# Fitting a minibinder to a DUF4032 protein

A leucine on one of the target's helices formed the centre of a hydrophobic patch, where phenylalanine and methionine side chains of the starting binder gathered. Elsewhere the site was much more polar, with a tyrosine set among arginines and glutamates. The target was a DUF4032 domain-containing protein from unclassified Acidobacteriota, and its partner was a helical minibinder of 73 residues. Nothing here was measured experimentally: both the structures and the effects on binding are computational predictions.

Target sequence: MVRLEPHNAQLLLQIYDMRREEKLRQAREWFMGKFWAETTEEFAALCPVGSQENAYYRMVTSYWEMVCSIVNRGMLDEDFYFENTGESLLVWLRVKNVVAQMRENRKNPLLLRNLETLADKHEKWMAARAPGALEETRKMLETMRKRGPSSR

Starting binder: SRPSRSDRLRRFFVEAAEATGDPEVADEAARVAERYERADDPLGLRAALLDFKRKNRGNPKVYAMIFFVLMML

Backbone model:
């Protein structure tokens, strides 16, 4: 086990605590259960400008973009982060196709760049340490998308 | 009337665990979910789930299942 400076543990616990703030927790719960969009047209329908859903989307993605920027700048150890959290990868997998279109439409290639960068690293980390897990994660995401809000 | 956050998380965890088709993994997952409901200790539950994920990293379905459950905590 690599010995880390104590600030790594402090940051990790702060990330956990901050994501449980009442409003952000509501946004994260909505995101996990309801956010499914593959195109900017689907996004606009799900998250109209000025709606609560649009605000929830922005809260979730901006939070994890900030967290990922901290990790990407080396302020929090990557292995330690990956061992203890995975939500930023799941967020990226849900938004990446829409974000690619948003970058083109807005001429902003930096939009959510840190989220993408760390998610790509997380995928490589998973492939090395838990072979097959990323593929099963994608299958589970597809199953969740097809079920939507279910009567079951 | 509407399911609580805890009820949705527990049901998601149990359903995901059962999808593995391995009765020993499903039984252990049920015990972890049961601790979630009784403990009122989200950090302790999180630690138990991280340990369960690590023990089962050789089973991609279990690993992925726990990955999603941890997102809710």
């Amino acid at each position: 086990m690599v010995r880390l400076e104590p600030h790594n543990a402090q940051l990790l616990l702060q990330i956990y605590d901050m994501r449980r703030e009442e409003k952000l927790r509501q946004a994260r719960e909505w995101f996990m259960g309801k956010f499914w969009a593959e195109t900017t047209e689907e996004f606009a329908a799900l998250c109209p400008v000025g709606s609560q859903e649009n605000a929830y989307y922005r809260m979730v993605t901006s939070y994890w973009e900030m967290v990922c920027s901290i990790v990407n700048r080396g302020m929090l150890d990557e292995d330690f982060y990956f061992e203890n959290t995975g939500e930023s990868l799941l967020v990226w997998l849900r938004v990446k196709n829409v974000v690619a279109q948003m970058r083109e439409n807005r001429k902003n290639p930096l939009l959510l760049r840190n989220l993408e960068t760390l998610a790509d690293k997380h995928e490589k980390w998973m492939a090395a340490r838990a072979p097959g897990a990323l593929e099963e994660t994608r299958k589970m995401l597809e199953t969740m998308r097809k079920r939507g809000p279910s009567s079951r | 009337s509407r399911p609580s956050r805890s009820d949705r998380l527990r049901r998601f965890f149990v359903e995901a665990a059962e999808a593995t088709g391995d009765p020993e993994v499903a039984d252990e997952a049920a015990r972890v979910a049961e601790r979630y409901e009784r403990a009122d200790d989200p950090l302790g539950l999180r630690a138990a789930l991280l340990d369960f994920k690590r023990k089962n990293r050789g089973n991609p379905k279990v690993y992925a299942m726990i990955f999603f459950v941890l997102m809710m905590l």

The binder's fourth helix lay across the hydrophobic patch, with its Phe67, Phe68 and Met71 meeting that leucine, target Leu90. Its third helix faced target Tyr16 and Asn84, while its first formed salt bridges with target Glu29 and Arg147. Each design below was made from the running best, initially this starting binder, and compared with it.

## 1. A16M

Binder Ala16, in the first helix, only grazed target Met140. Replacing it with methionine was predicted to be tolerated, without a gain, and the mutation was not kept.

The longer side chain rested against target Met140 and Met144, while binder Leu43 lost contact with target Tyr16. These changes may have offset each other.

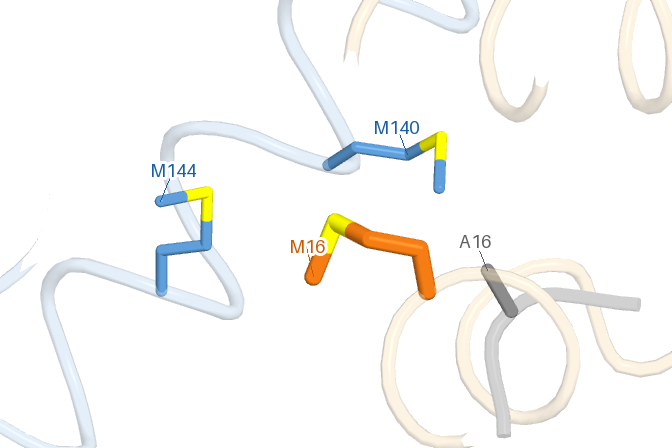
A16M beside target Met140 and Met144, with the old side chain in gray, the new one in orange and target residues in blue. Dashes in these pictures mark polar contacts in a single prediction; the text goes by what most predictions agree on, which may be fewer bonds.

## 2. A16L, R46I and A64V

Binder Ala16 lay at the edge of target Met140, and binder Ala64 sat against target Glu136 and Thr137. In the third helix, Arg46 touched target Tyr16 and hydrogen-bonded to the backbone of target Asn84, close to the like charge of target Arg19. The triple mutant was a poorer predicted binder and was set aside.

Its placement on the target was too uncertain to assign contacts. Loss of the hydrogen bond or crowding by larger side chains was plausible, but no single mutation could be blamed.

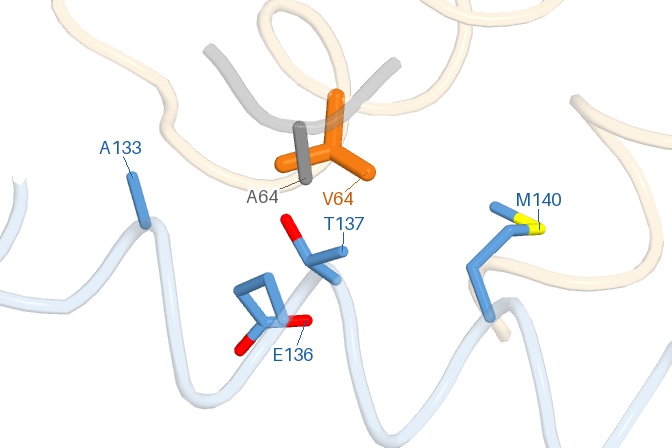
A64V with target Ala133, Glu136, Thr137 and Met140.

## 3. E15Q, F68Y and L73M

Binder Glu15 formed the salt bridge with target Arg147, and binder Phe68 lay against target Leu90, Thr137, Met140, Leu141 and Met144. The binder's terminal Leu73 made backbone hydrogen bonds to target Tyr16, Arg19 and Arg20. With all three mutated, the modelled interaction got weaker, so the running best stood.

Gln15 lost the salt bridge, Tyr68 no longer reached Leu90 or Thr137, and Met73 kept only the bond to Arg20. Binder Met65 also left target Met140. Any of these losses might have contributed.

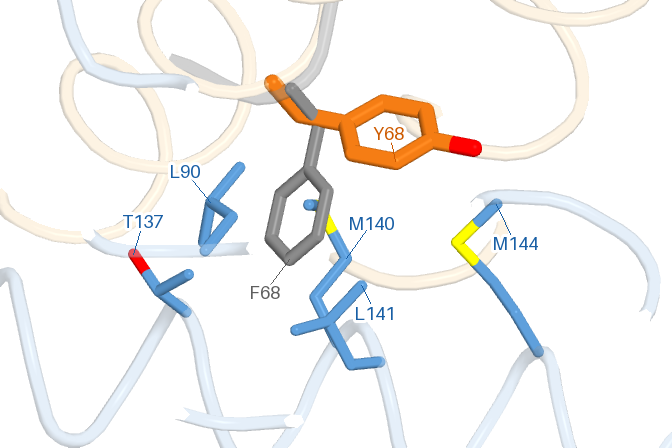
F68Y with target Leu90, Thr137, Met140, Leu141 and Met144.

## 4. F68V

Binder Phe68, spanning the patch from target Leu90 to Met144, was shortened to valine. Predicted binding was essentially unchanged, and phenylalanine stayed.

Val68 touched only target Met140 and Leu141. Losing so much packing without cost suggested that the aromatic ring was not essential there.

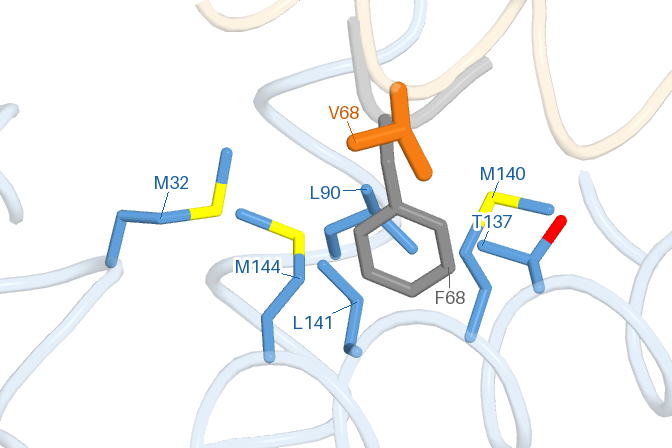
F68V among target Met32, Leu90, Thr137, Met140, Leu141 and Met144.

## 5. M71A

Near the end of the fourth helix, binder Met71 contacted target Met32, Glu87 and Leu90, and its backbone hydrogen-bonded to target Arg28. Trimming it to alanine was predicted to improve binding, and this design became the running best.

Ala71 kept the Glu87 contact and the Arg28 bond, and added a backbone hydrogen bond to target Arg19. A small, helix-favoring side chain may have let this end of the helix settle more comfortably.

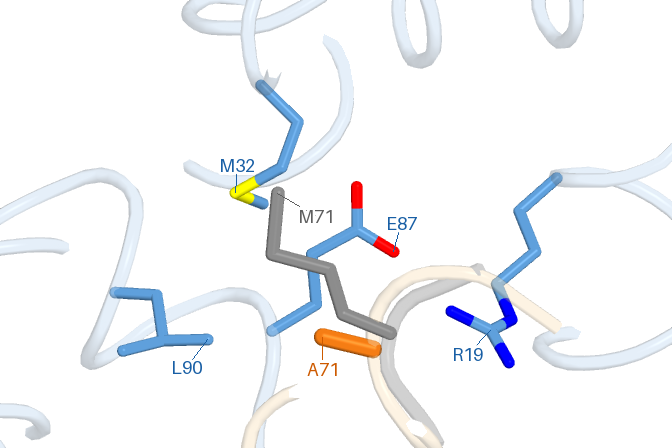
M71A with target Arg19, Met32, Glu87 and Leu90.

## 6. L73I

Binder Leu73, whose backbone now bonded only to target Arg20, became its isomer isoleucine. The modelled interaction stayed about as strong, and the mutation was not carried forward.

Ile73 made the same hydrogen bond. Since that bond came from the backbone, a shift in side-chain branching probably mattered little.

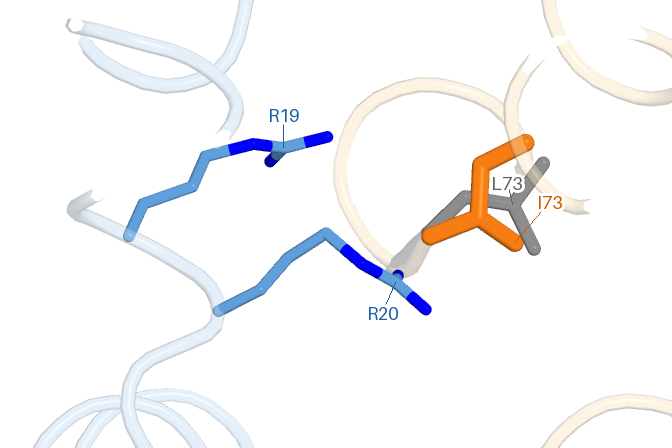
L73I near target Arg19 and Arg20.

## 7. F68M

Binder Phe68 still covered target Leu90, Thr137, Met140, Leu141 and Met144. Methionine in its place was expected to enhance affinity, and it joined M71A in the running best.

Met68 retained Leu90, Leu141 and Met144, while binder Ala71 lost its bond to target Arg19. No added contact explained the gain. Perhaps the flexible chain fitted more easily than a rigid ring while still reaching Leu90, which valine and tyrosine had both missed.

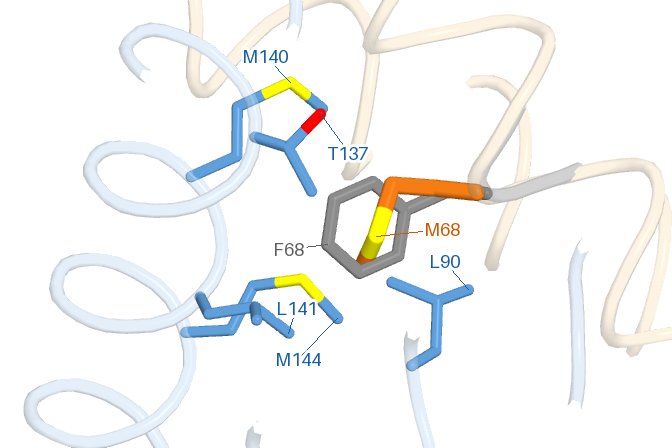
F68M with target Leu90, Thr137, Met140, Leu141 and Met144.

## 8. T20L, L50I and L73F

In the binder, Thr20 of the first helix had no consistent partner, Leu50 of the third touched target Asn84, and Leu73 bonded through its backbone to target Arg20. Together the mutations gave a better predicted binder, and all were carried forward.

Leu20 brushed target Met140, Ile50 remained on Asn84, and Phe73 lay loosely near target Tyr16, Arg20, Arg25 and Arg28. These modest contacts did not reveal which mutation was responsible.

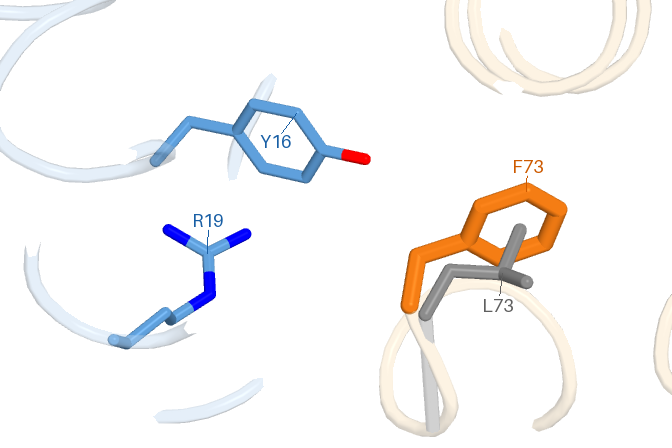
L73F near target Tyr16 and Arg19.

## 9. F73I

Binder Phe73, in light contact with target Tyr16 and the nearby arginines, was changed to isoleucine. This was predicted to impair binding, so phenylalanine was retained.

Ile73 made backbone hydrogen bonds to target Arg19 and Arg20, which left the loss unexplained. An aromatic ring can interact favorably with arginine and tyrosine, and may have done so loosely here. Because isoleucine had earlier matched leucine, L73F probably contributed to the gain in design 8.

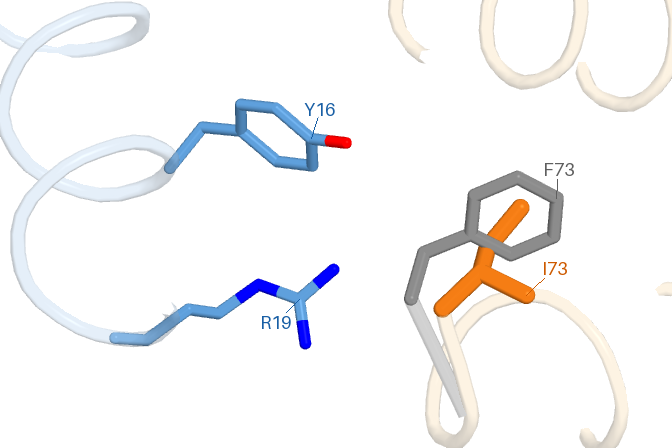
F73I near target Tyr16 and Arg19.

## 10. M65Y

Binder Met65, in the fourth helix, only skimmed target Met140. With tyrosine there, the modelled interaction got weaker, and the design was dropped.

Both Tyr65 and binder Leu20 now pressed against Met140. The extra packing brought no benefit, possibly because a bulky ring with a polar hydroxyl suited this hydrophobic edge poorly.

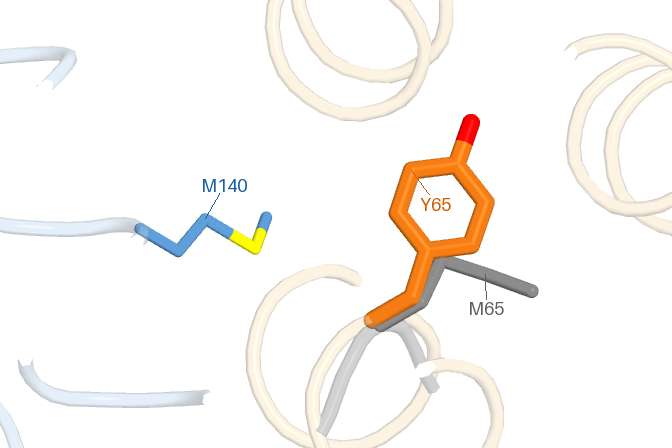
M65Y beside target Met140.

## 11. A16L

Binder Ala16, by now without a stable target contact, was mutated to leucine on its own. The change was expected to reduce affinity and was not kept.

Binder Leu16 and Leu20 both met target Met140, and binder Phe12 met target Met144. The branched leucine may have forced a less favorable seating of the binder. The more flexible methionine had been tolerated at this position, though in a different background.

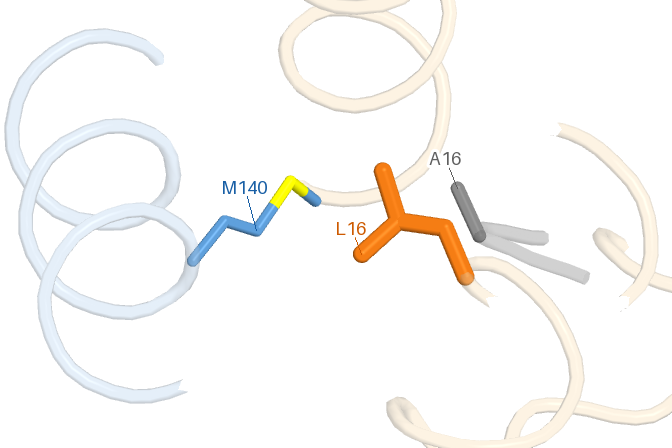
A16L beside target Met140, with the old binder laid onto the new pose.

## 12. L43M

Binder Leu43, in the third helix, leaned on target Tyr16. Methionine was predicted to be tolerated but offered no advantage, leaving the running best unchanged.

Met43 lay against the same ring, which apparently accepted either hydrophobic side chain.

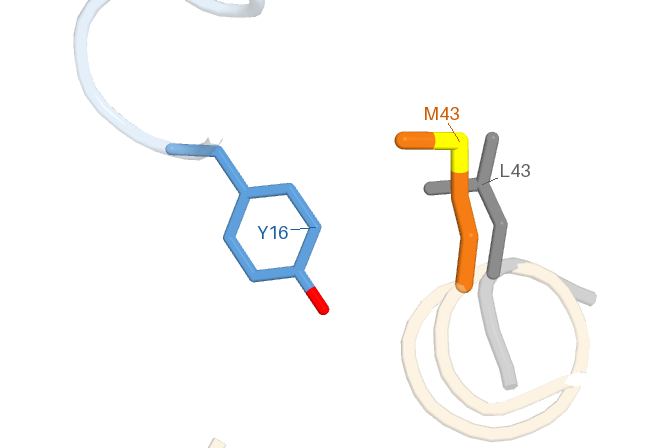
L43M beside target Tyr16.

## 13. R46Y

Binder Arg46 still touched target Tyr16 and hydrogen-bonded to the backbone of target Asn84, with its positive charge near target Arg19. Mutation to tyrosine was predicted to be advantageous and gave a new running best.

Tyr46 preserved both interactions and also hydrogen-bonded to Arg19. The likely benefit was that a neutral ring and hydroxyl did the arginine's work while replacing a repulsion with an attraction. Elsewhere, binder Arg5 gained a salt bridge with target Glu22, and binder Pro42 came against target Arg20.

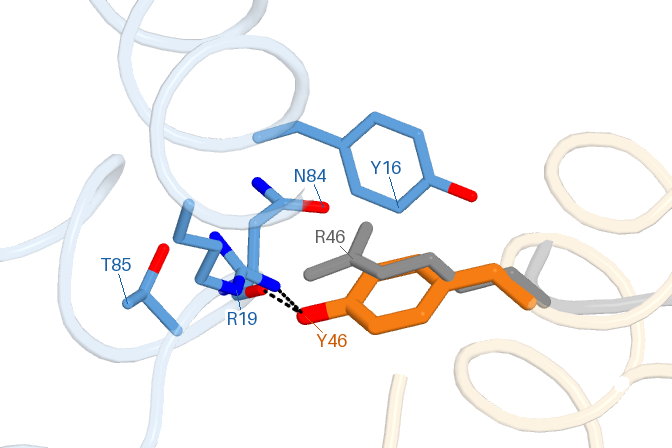
R46Y with target Tyr16, Arg19, Asn84 and Thr85.

## 14. M72Y

Binder Met72, at the end of the fourth helix, made glancing contact with target Arg25 and Arg28. The tyrosine variant was a far poorer predicted binder and was discarded.

Tyr72 found no lasting partner on the target. So small a change in contacts did not account for so large a loss, although the ring may have been hard to accommodate.

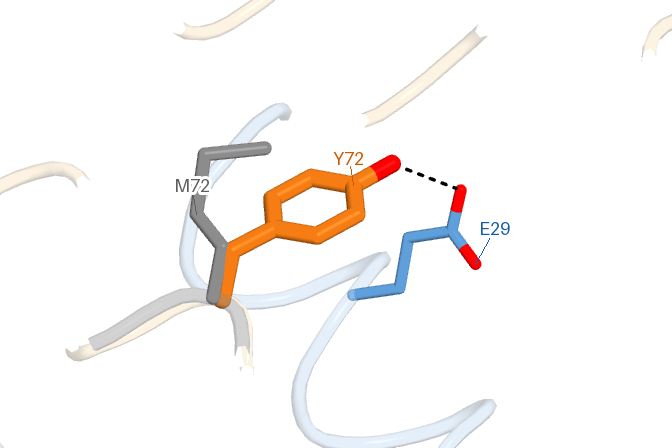
M72Y near target Glu29.

## 15. R8Y

Binder Arg8, in the first helix, had originally formed a salt bridge with target Glu29 but now only just reached it. Tyrosine was predicted to be damaging, and arginine stayed.

Tyr8 made no regular target contact. Binder Arg5 lost its salt bridge with target Glu22, binder Arg57 approached the like charge of target Arg129, and target Met140 exchanged binder Ala64 for Met68 as a neighbor. These scattered changes suggested an unfavorable shift of the whole binder.

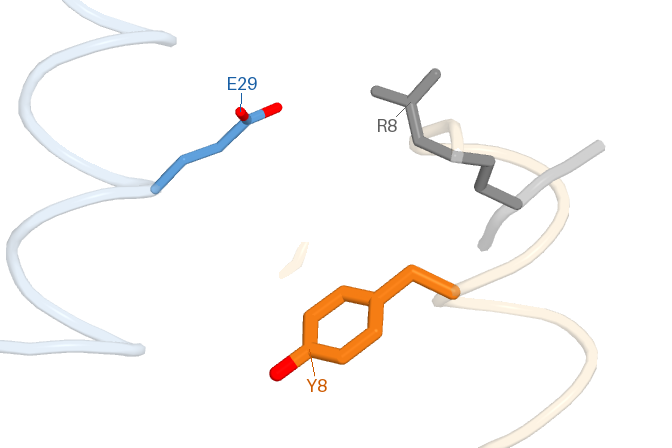
R8Y near target Glu29.

## 16. F73P

In the running best, the backbone of binder Phe73 hydrogen-bonded to target Arg20. Proline made the modelled interaction much weaker and was rejected.

Pro73 lay against target Arg28 and Glu29 instead. The backbones of binder Leu70 and Met72 gained bonds to target Arg19 and Arg28, respectively, while binder Ala71 lost its Arg28 bond and binder Arg57 left target Ala130. Proline restricts the backbone and lacks an amide hydrogen, so it probably distorted the terminus as well as removing the aromatic ring.

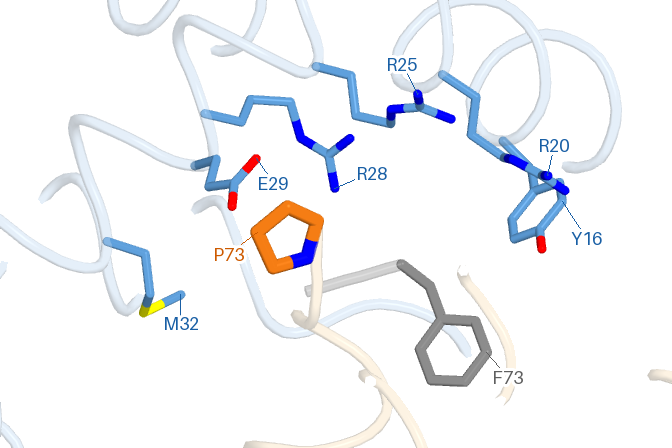
F73P with target Tyr16, Arg20, Arg25, Arg28, Glu29 and Met32.

## 17. R54N

Binder Arg54, in the third helix, had no persistent contact with the target. Asparagine left the expected affinity about the same and was not adopted.

Asn54 likewise found no partner, consistent with a position that contributed little to the interface.

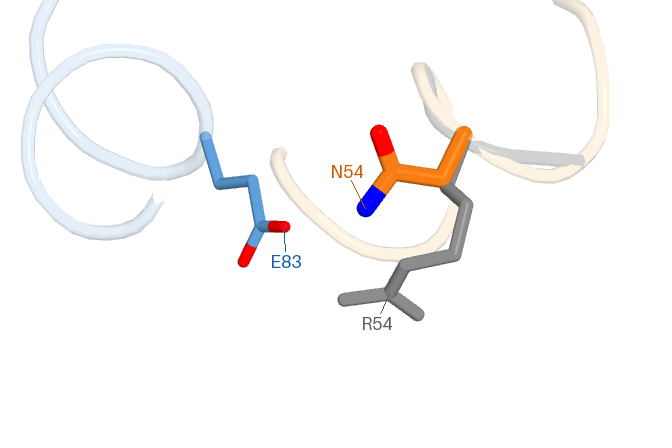
R54N near target Glu83.

## 18. P60V

Binder Pro60 began the fourth helix, resting on Gly132 in a target loop. Valine was predicted to impair binding, so proline remained.

Val60 touched target Gly132, Ala133 and Glu136, but binder Arg57 lost contact with target Ala130. Proline often suits the first turn of a helix, and its rigidity may have held the preceding loop in place.

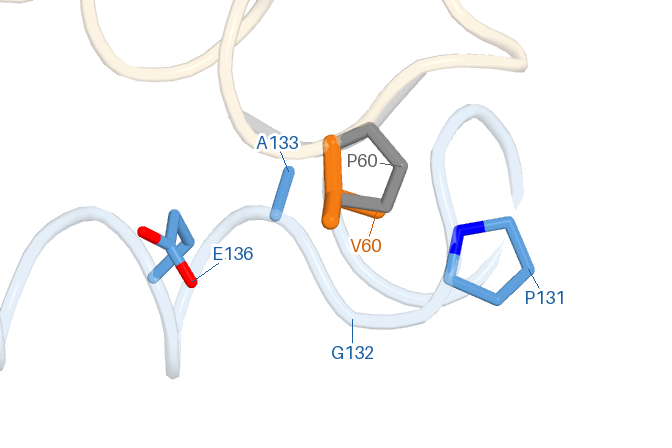
P60V with target Pro131, Gly132, Ala133 and Glu136.

## What this target wants from a binder

The best design overall was design 13, carrying T20L, R46Y, L50I, F68M, M71A and L73F. It was a far better predicted binder than the starting sequence, and its interface was modelled with confidence.

Final binder: SRPSRSDRLRRFFVEAAEALGDPEVADEAARVAERYERADDPLGLYAALIDFKRKNRGNPKVYAMIFMVLAMF

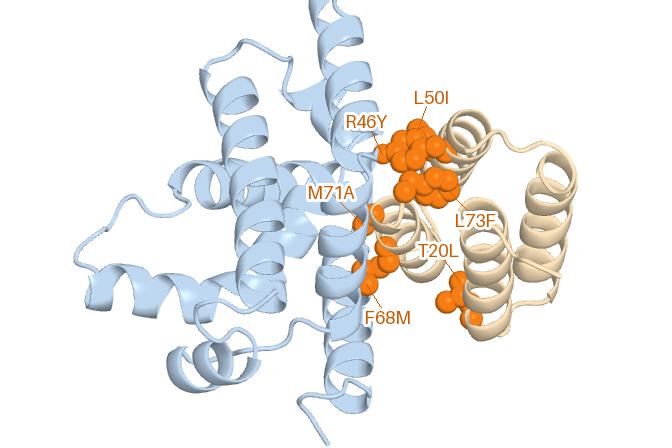
The final complex, with the target in pale blue, the binder in pale orange and side chains that differ from the start as orange spheres.

The predictions favored a hydrophobic face on the binder's fourth helix. Its Phe67 sat among target Gly86, Leu89, Leu90, His122, Met126 and Thr137, and its Tyr63 covered target Met126, Ala130 and Ala133, although neither was tested by mutation. Along the same helix, the preferred choices were proline at 60, a flexible methionine at 68 and a small alanine at 71. Binder Ala64 also lay against the target, but was never mutated alone.

On the polar side, the predictions favored tyrosine at binder position 46, where it could pack against target Tyr16 and hydrogen-bond to target Arg19 and Asn84. Leucine or methionine served at binder position 43. At the binder's terminus, phenylalanine was preferred, with its backbone available to target Arg20. Arginine was favored over tyrosine at binder position 8, and binder Arg5 paired with target Glu22 and Glu29.

The changes most strongly disfavored in the models were tyrosine at binder position 72 and proline at 73. Leucine at 16 and tyrosine at 65 were also predicted to be damaging, despite adding packing around target Met140. Across this site, suitable size, flexibility and charge appeared to matter more to predicted binding than simply touching more of the target.